# Shaping a nanobody against a LytR/AlgR family regulator

The target is a LytR/AlgR family response regulator transcription factor, or possibly one domain of it, from an unclassified Flavihumibacter. The site lies mostly on its β-strands, with some adjoining loops.

Target sequence: MQLHELYIRNNNRRYRVALEDILLVESSNNYCRIHTTAKKSHLVRRPLEDLADKLPAEAFIRIHKSYIIGRSHIQFFEGYNVQVNDKRLPIGRAYYNELMKSMVVF

Starting nanobody: QVQLQESGGGLVQAGGSLRLSCAASGSISSFDSMGWYRQAPGKQREFVAISHNGENFYAGSVKGRFTISRDNAKNTVYLQMNSLEPEDTAVYYCNVQKGFDKYWGQGTQVTVSA

Computed backbone of the complex, before any changes:
Amino acid sequence: MQLHELYIRNNNRRYRVALEDILLVESSNNYCRIHTTAKKSHLVRRPLEDLADKLPAEAFIRIHKSYIIGRSHIQFFEGYNVQVNDKRLPIGRAYYNELMKSMVVF
Amino acid sequence: QVQLQESGGGLVQAGGSLRLSCAASGSISSFDSMGWYRQAPGKQREFVAISHNGENFYAGSVKGRFTISRDNAKNTVYLQMNSLEPEDTAVYYCNVQKGFDKYWGQGTQVTVSA
């Protein structure tokens, strides 16, 4: 896969965000909040769909109309929730069945 | 621990202005975001404005009338509210965030009379 980072504009700068450092992307109003492993976040004036189109599917998965998560940061699934780092996130009704079918479970 | 103290609320006539302030104190001295939410009687708390790394974001209903700003030296966020309408009547809450950790103030009442 060719994509390794995003660049996020903030005033006159383009801040680099490594894809491996992205825990999750949260939709909020007219912007998304990108949460990183360094307990920092970035705001992007784009709908979640735009980020879903850009982020590689082998590294990220959409679990809810409001959440995309980094696959490498998933700890466990429990019921209709997923644990990412210290955050427990709901799995949306429209996403649940495909998500469950995509897992290799022993 | 973070303590948030809002001030500047009150009663104002429609078309008037108010300036809210929120000072943050405690063990955390830098935040990703500082901002404002509001809750009118019988409604859910809604986003008003947020300042994040020098960029400002506004709810559509307040854009052009409200201005958010920060004073990093005082660890304080402000909300200048102009052209106030009765629909702006609500308890306004200060919110600050670092990573996933969100902190809320106690709220300050803003009442806009016709």

Every structure and outcome here is a computed prediction, with no binding experiment behind it. Residues are numbered sequentially along each chain, not by an antibody scheme. All mutations are in the nanobody, and each round builds on the best design so far, called the parent sequence.

## Round 1

In CDR3, Gln97 lies against target Arg33, and Phe100 against target Leu23, Leu24, His35 and Lys87. What do p.Gln97Lys and p.Phe100Leu do together?

The variant is predicted to bind more weakly and has no reliable pose. Lysine may sit poorly beside Arg33, or leucine may cover too little surface.

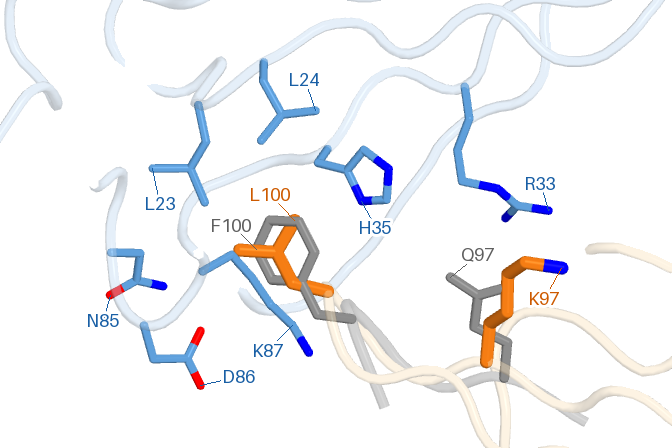
Mutations p.Gln97Lys and p.Phe100Leu near target Arg33, His35 and Lys87, with old side chains gray, new ones orange and target residues blue. The close-ups each come from a single predicted structure, whose polar contacts are dashed; the text goes by what most predictions agree on, which may be fewer bonds.

## Round 2

In CDR2, Ile50 rests on target Leu43, and the backbone of Asn56 hydrogen-bonds to target Arg45. How do p.Ile50Phe and p.Asn56Gln fare?

The modelled interaction gets weaker, and the placement becomes uncertain. Both side chains grow, so either could crowd the interface.

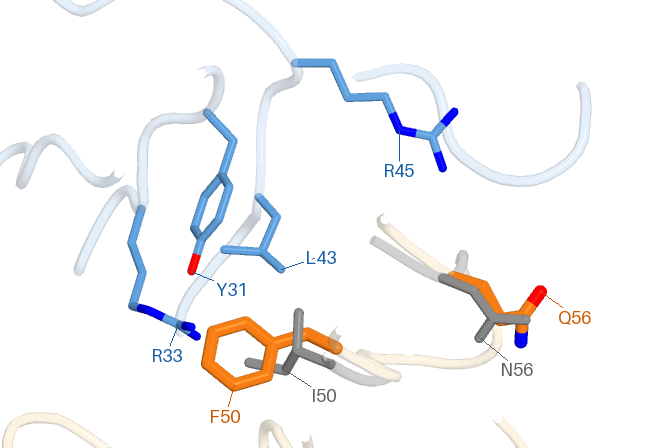
Mutations p.Ile50Phe and p.Asn56Gln with target Tyr31, Arg33, Leu43 and Arg45.

## Round 3

Ser33 in CDR1 hydrogen-bonds to target Arg33. What follows from p.Ser33Gly?

It scores below the parent sequence, with no dependable pose. Glycine has no hydroxyl, so the missing hydrogen bond is a likely cause.

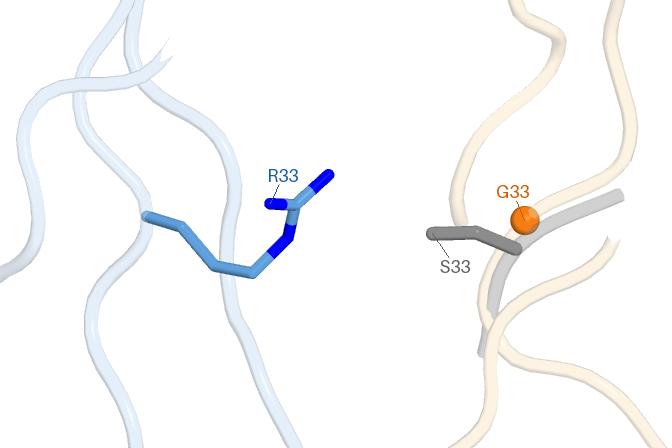
Mutation p.Ser33Gly beside target Arg33.

## Round 4

In CDR2, Gly54 grazes target Asn11, while Glu55 contacts target Asn10 and forms a salt bridge with target Arg45. What about p.Gly54Arg with p.Glu55Met?

Predicted binding is about the same, and the parent sequence stays. Arg54 makes a backbone hydrogen bond to Asn11, and Met55 still lies against Asn10. The salt bridge is either dispensable or offset by the new bond.

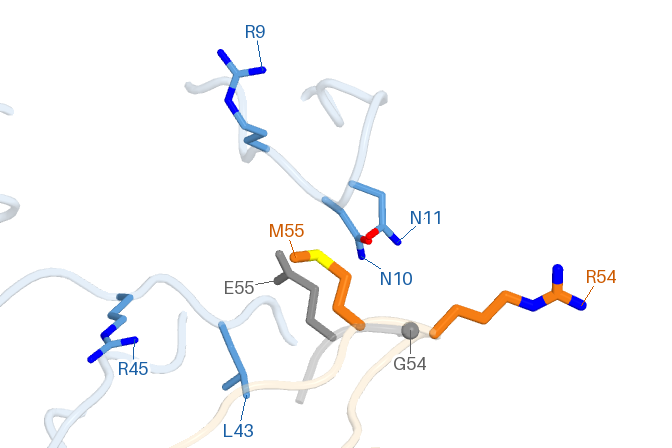
Mutations p.Gly54Arg and p.Glu55Met with target Asn10, Asn11 and Arg45.

## Round 5

Asp32 in CDR1 only brushes target Lys39 and Ser41. Does p.Asp32Pro matter?

The nanobody is predicted to bind more weakly and cannot be placed with confidence. With so little contact to lose, proline's rigid backbone may be distorting the loop.

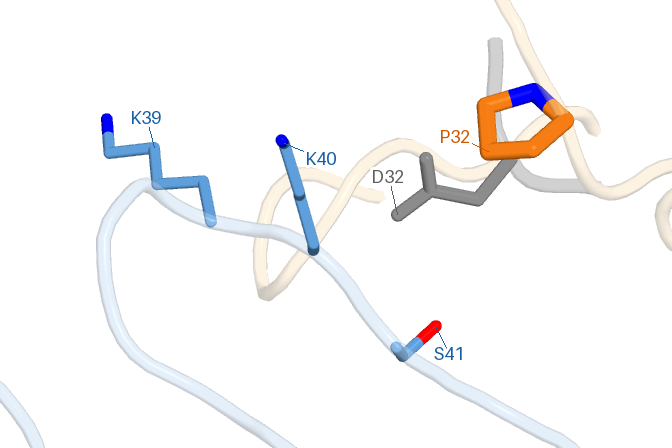
Mutation p.Asp32Pro near target Lys39, Lys40 and Ser41.

## Round 6

Gln97 still meets target Arg33, and Phe100 the patch around target Leu24 and His35. How does p.Gln97Tyr perform with p.Phe100Leu?

The pair scores level with the parent sequence and is not kept. Tyr97 hydrogen-bonds to target Glu26 and lies against Arg33 and His35, while Leu100 holds only His35 and target Lys87. Gains at 97 may balance losses at 100. Only residue 97 differs from round 1, so tyrosine suits this setting better than lysine.

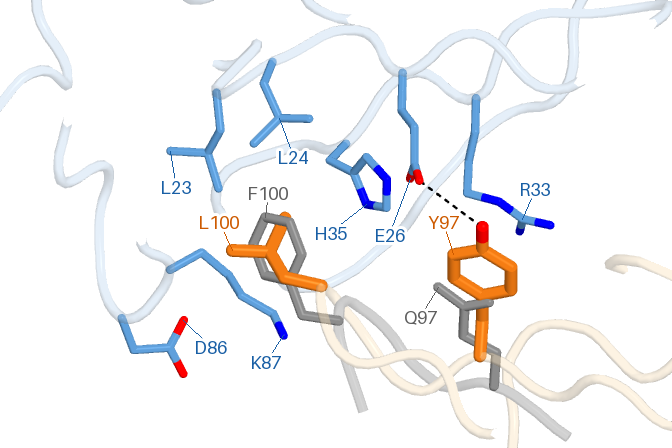
Mutations p.Gln97Tyr and p.Phe100Leu with target Glu26, Arg33, His35 and Lys87.

## Round 7

What happens when Asp32, at the fringe of target Lys39 and Ser41, undergoes p.Asp32Gly?

The modelled interaction gets stronger, and this becomes the parent sequence. Gly32 has no lasting target contact, so contacts do not explain the gain. Its flexibility may help CDR1 settle.

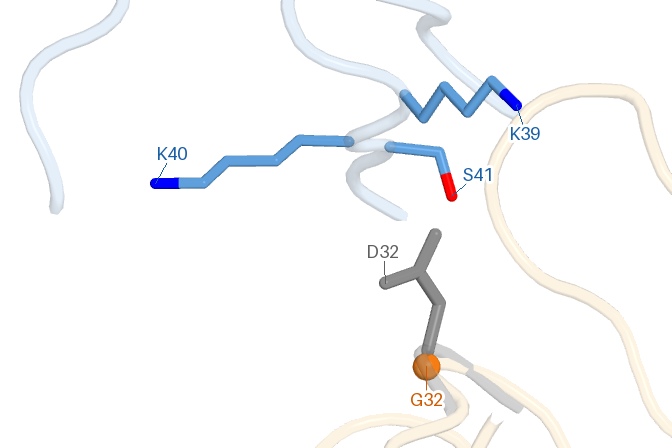
Mutation p.Asp32Gly near target Lys39, Lys40 and Ser41.

## Round 8

Ser33 bonds to target Arg33, and Gly54 skims target Asn11. What is the effect of p.Ser33Ile plus p.Gly54Phe?

The variant scores far below the parent sequence and lacks a credible pose. Isoleucine cannot replace serine's hydrogen bond, and both mutations add hydrophobic bulk beside polar residues. Either may be responsible.

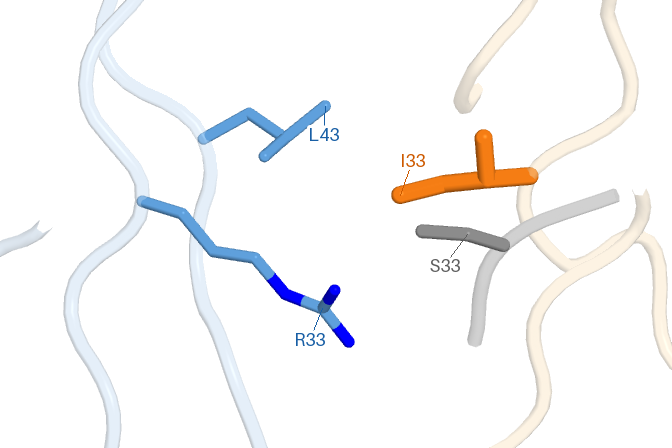
Mutation p.Ser33Ile with target Arg33 and Leu43.

## Round 9

Ser33 again partners target Arg33, while Phe57 in CDR2 nestles against target Tyr31, Leu43 and Arg45. Where do p.Ser33Val and p.Phe57Arg lead?

Predicted binding is much weaker, with no trustworthy pose. Valine lacks the hydroxyl, and arginine would put a positive charge beside Arg45 in place of a well-packed ring. Both could contribute.

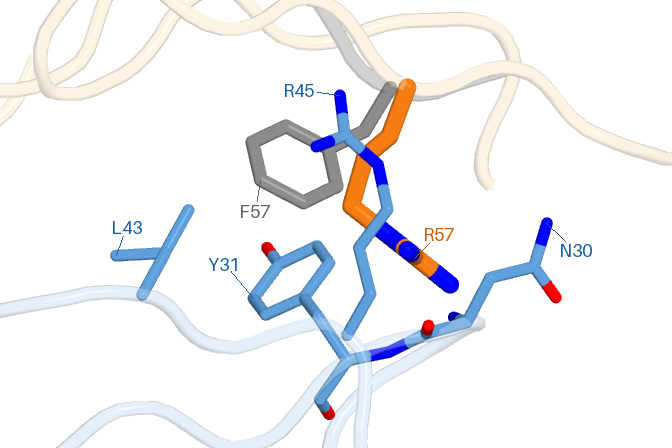
Mutation p.Phe57Arg, laid onto the earlier design's pose, with target Tyr31, Leu43 and Arg45.

## Round 10

Glu55 now bonds to target Asn10 and Arg45, the backbone of Tyr58 in CDR2 to target Asn30, and Gly99 in CDR3 just reaches target His35 and Lys39. How do p.Glu55Asp, p.Tyr58Phe and p.Gly99Gln combine?

The modelled interaction gets far weaker, and no clear pose emerges. Aspartate's shorter reach could matter, but methionine at 55 was tolerated in round 4, and the three effects cannot be separated.

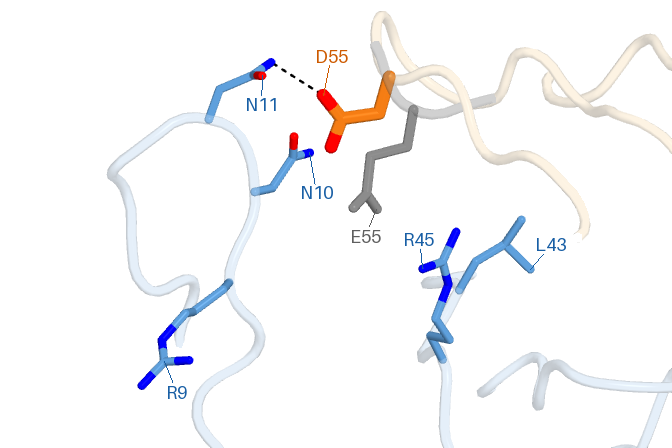
Mutation p.Glu55Asp with target Asn10, Asn11 and Arg45.

## Round 11

Asn53 in CDR2 hydrogen-bonds through its backbone to target Asn10. What does p.Asn53Asp change?

The variant is predicted to bind more tightly and is carried forward. Asp53 keeps the same backbone bond, so direct contacts leave the gain unexplained. A negative charge may suit a surface rich in lysine and arginine.

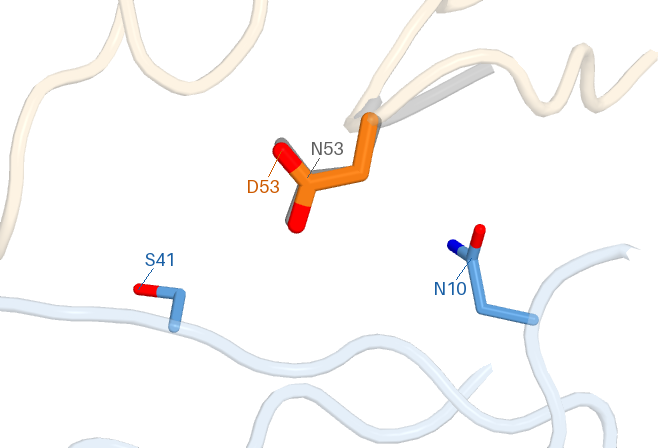
Mutation p.Asn53Asp with target Asn10 and Ser41.

## Round 12

Ser33 bonds to target Arg33, while Gly54 and Ala59 in CDR2 lightly touch target Asn11 and Asn30, respectively. What comes of p.Ser33Leu, p.Gly54Ile and p.Ala59Ser?

They score far below the parent sequence, leaving the pose unresolved. Every replacement of Ser33 so far has accompanied a drop, suggesting that a small polar residue belongs there, though only glycine was tried alone.

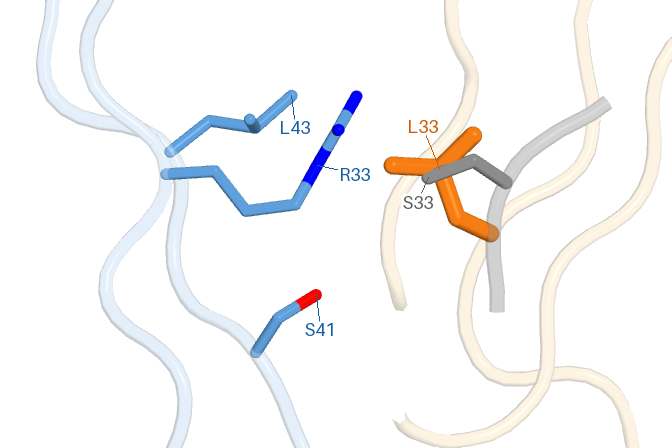
Mutation p.Ser33Leu with target Arg33, Ser41 and Leu43.

## Round 13

Phe57 sits against target Tyr31, Leu43 and Arg45. What does p.Phe57Gln do alone?

The nanobody is predicted to bind much more weakly. Gln57 scarcely reaches Arg45, and contacts shift elsewhere: Asp53 gains a salt bridge with target Lys40, but Glu55 loses its hydrogen bond to target Asn10. The aromatic ring probably anchors CDR2 in a way that a flexible amide cannot.

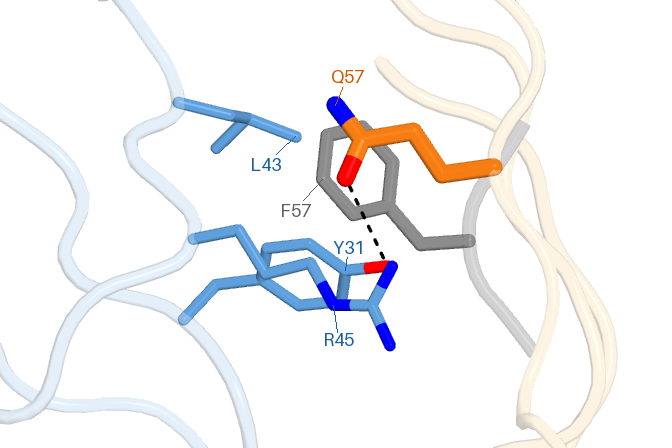
Mutation p.Phe57Gln with target Tyr31, Leu43 and Arg45.

## Round 14

Gln97 now only skims target Arg33 and His35, while Phe100 contacts target Leu24, His35 and Lys87. How do p.Gln97Arg and p.Phe100Leu compare?

The modelled interaction gets weaker. Leu100 keeps those contacts, and salt bridges join Arg97 to target Glu26 and nanobody Asp101 to Lys87. However, Arg97 presses against Arg33 and Asp101 approaches target Asp86, so repulsion between like charges may outweigh the gains.

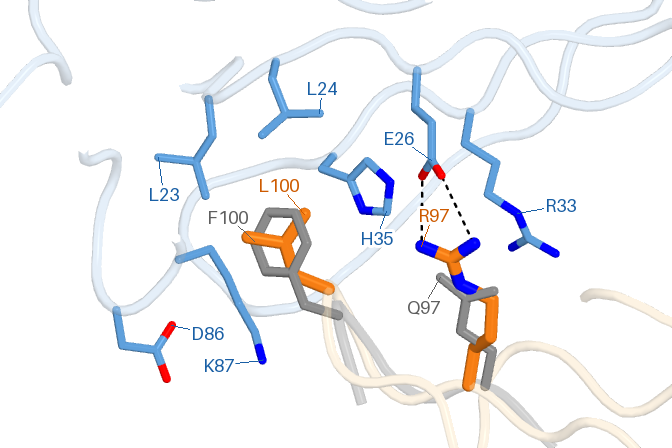
Mutations p.Gln97Arg and p.Phe100Leu with target Glu26, Arg33, Asp86 and Lys87.

## Round 15

Ile50 now leans on target Tyr31, and Gly99 brushes target His35, Lys39 and Ser41. What results from p.Ile50Glu with p.Gly99Trp?

The variant scores below the parent sequence. Glu50 hydrogen-bonds to Tyr31 and pairs with target Arg33. Trp99 spreads over target Leu23, His35, Lys39 and Lys40 and bonds to the backbone of target Thr36. Nanobody Tyr58 loses its backbone bond to target Asn30, but the contacts hardly account for the decline.

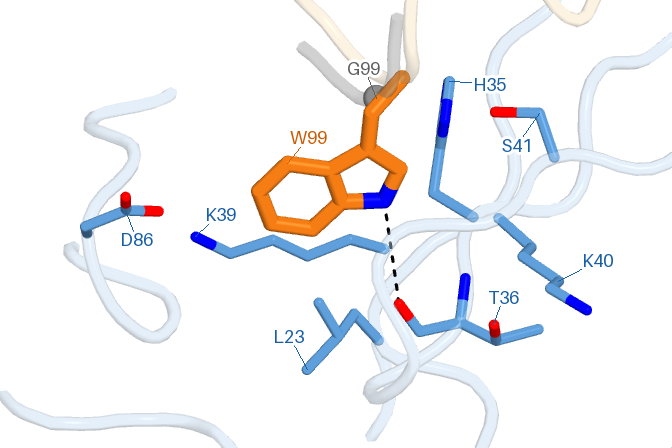
Mutation p.Gly99Trp with target Leu23, His35, Thr36, Lys39 and Lys40.

## Round 16

His52 in CDR2 bonds to the backbone of target Ser41 and rests on target Leu43. Phe57 meets target Tyr31, Leu43 and Arg45, and Ala59 grazes target Asn30. How do p.His52Met, p.Phe57Gln and p.Ala59His fare?

Predicted binding is far weaker, with no convincing pose. Gln57 caused a large drop alone, so it may suffice here. Methionine would also forfeit histidine's hydrogen bond.

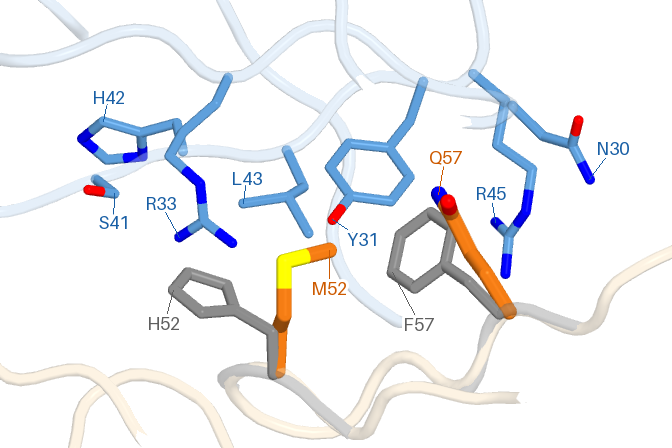
Mutations p.His52Met and p.Phe57Gln, laid onto the earlier design's pose, with target Tyr31, Ser41, Leu43 and Arg45.

## Round 17

Gln97 and Gly99 make glancing contacts around target His35, while Phe100 lies against target Leu24, His35 and Lys87. What happens with p.Gln97Arg, p.Gly99Trp and p.Phe100Leu together?

The trio is predicted to bind more tightly and becomes the parent sequence. Trp99 covers target Leu23, Thr36, Lys39 and Lys40 and bonds to the Thr36 backbone. Arg97 pairs with target Glu26 while still abutting target Arg33, Leu100 touches His35 and Lys87, and nanobody Asp101 pairs with Lys87.

Only Trp99 separates this variant from round 14, so it makes the difference here, probably through its broad packing. Round 15 suggests that its benefit depends on the accompanying residues.

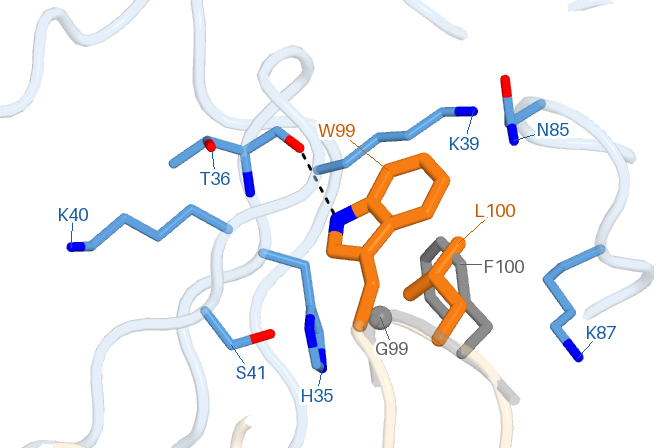
Mutations p.Gly99Trp and p.Phe100Leu with target His35, Thr36, Lys39, Lys40 and Lys87.

## Round 18

Ile50 contacts target Tyr31, and Glu55 touches and hydrogen-bonds to target Asn10. What do p.Ile50Glu and p.Glu55Gln bring?

The modelled interaction gets stronger, and both are kept. Glu50 bonds to Tyr31 and forms a salt bridge with target Arg33. Gln55 stays against Asn10, to which Asp53 gains a hydrogen bond. Ser33 lets go of Arg33, and Arg97 of target Glu26.

Glu50 may ease the repulsion between Arg33 and Arg97, a residue absent in round 15, but neither mutation is tested alone.

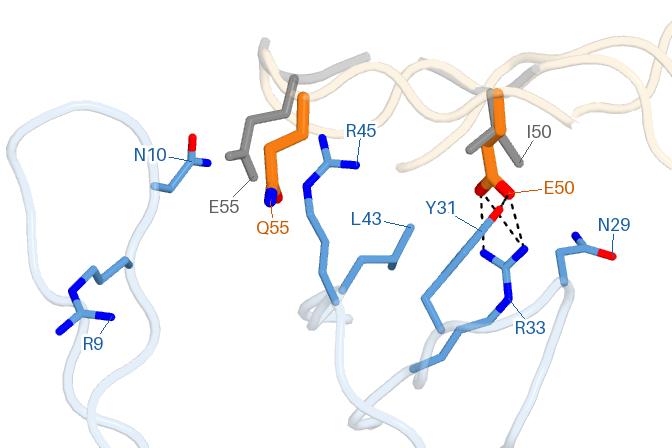
Mutations p.Ile50Glu and p.Glu55Gln with target Asn10, Tyr31 and Arg33.

## Round 19

Neither Phe31 nor Gly32 in CDR1 has a stable target contact. What is the effect of p.Phe31Asp and p.Gly32Asp?

The pair scores above the parent sequence and is retained. Asp31 lies against target Lys40 and forms a salt bridge with it, while Arg97 regains target Glu26. Asp32, the starting residue restored, has no lasting contact. The Lys40 pairing is a plausible cause, though not an isolated one, and glycine at 32 appears dispensable in this setting.

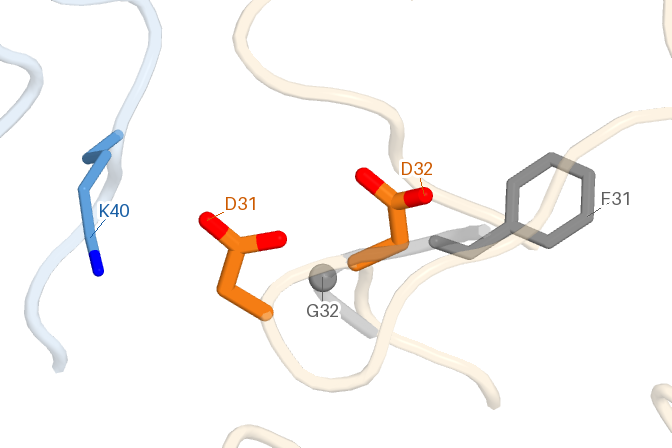
Mutations p.Phe31Asp and p.Gly32Asp beside target Lys40, with the old binder laid onto the new pose.

## The resulting design

The round 19 variant is the best overall. It is predicted to bind far more tightly than the start, with a confidently modelled interface. It carries p.Phe31Asp, p.Ile50Glu, p.Asn53Asp, p.Glu55Gln, p.Gln97Arg, p.Gly99Trp and p.Phe100Leu.

Final nanobody: QVQLQESGGGLVQAGGSLRLSCAASGSISSDDSMGWYRQAPGKQREFVAESHDGQNFYAGSVKGRFTISRDNAKNTVYLQMNSLEPEDTAVYYCNVRKWLDKYWGQGTQVTVSA

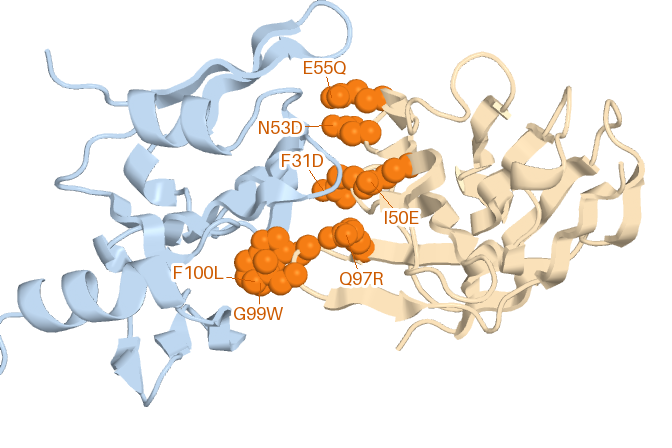
The whole final complex, with the target pale blue, the nanobody pale orange and side chains that differ from the start as orange spheres.

## What this target wants

The predictions favor aromatic anchors. Phe57 fits against target Tyr31, Leu43 and Arg45, and Trp99 covers target Leu23, Lys39 and Lys40 when accompanied by Arg97 and Leu100. His52 holds the backbone of target Ser41, while framework Tyr37 and Phe47 meet target Asn29.

Around these anchors, they favor acidic side chains facing a largely basic surface: Asp31 for target Lys40, Glu50 for target Arg33, Asp101 for target Lys87, and Asp53 beside target Asn10. Position 55 can be neutral. Positive charge has a partner in target Glu26, which Arg97 and Lys102 both reach.

They disfavor losing the ring at 57, proline at 32, and glycine or hydrophobic residues in place of Ser33. A positive residue at 97 fares poorly without Trp99, and Glu50 with Trp99 falls short in the original CDR3 setting, so these positions are best chosen together.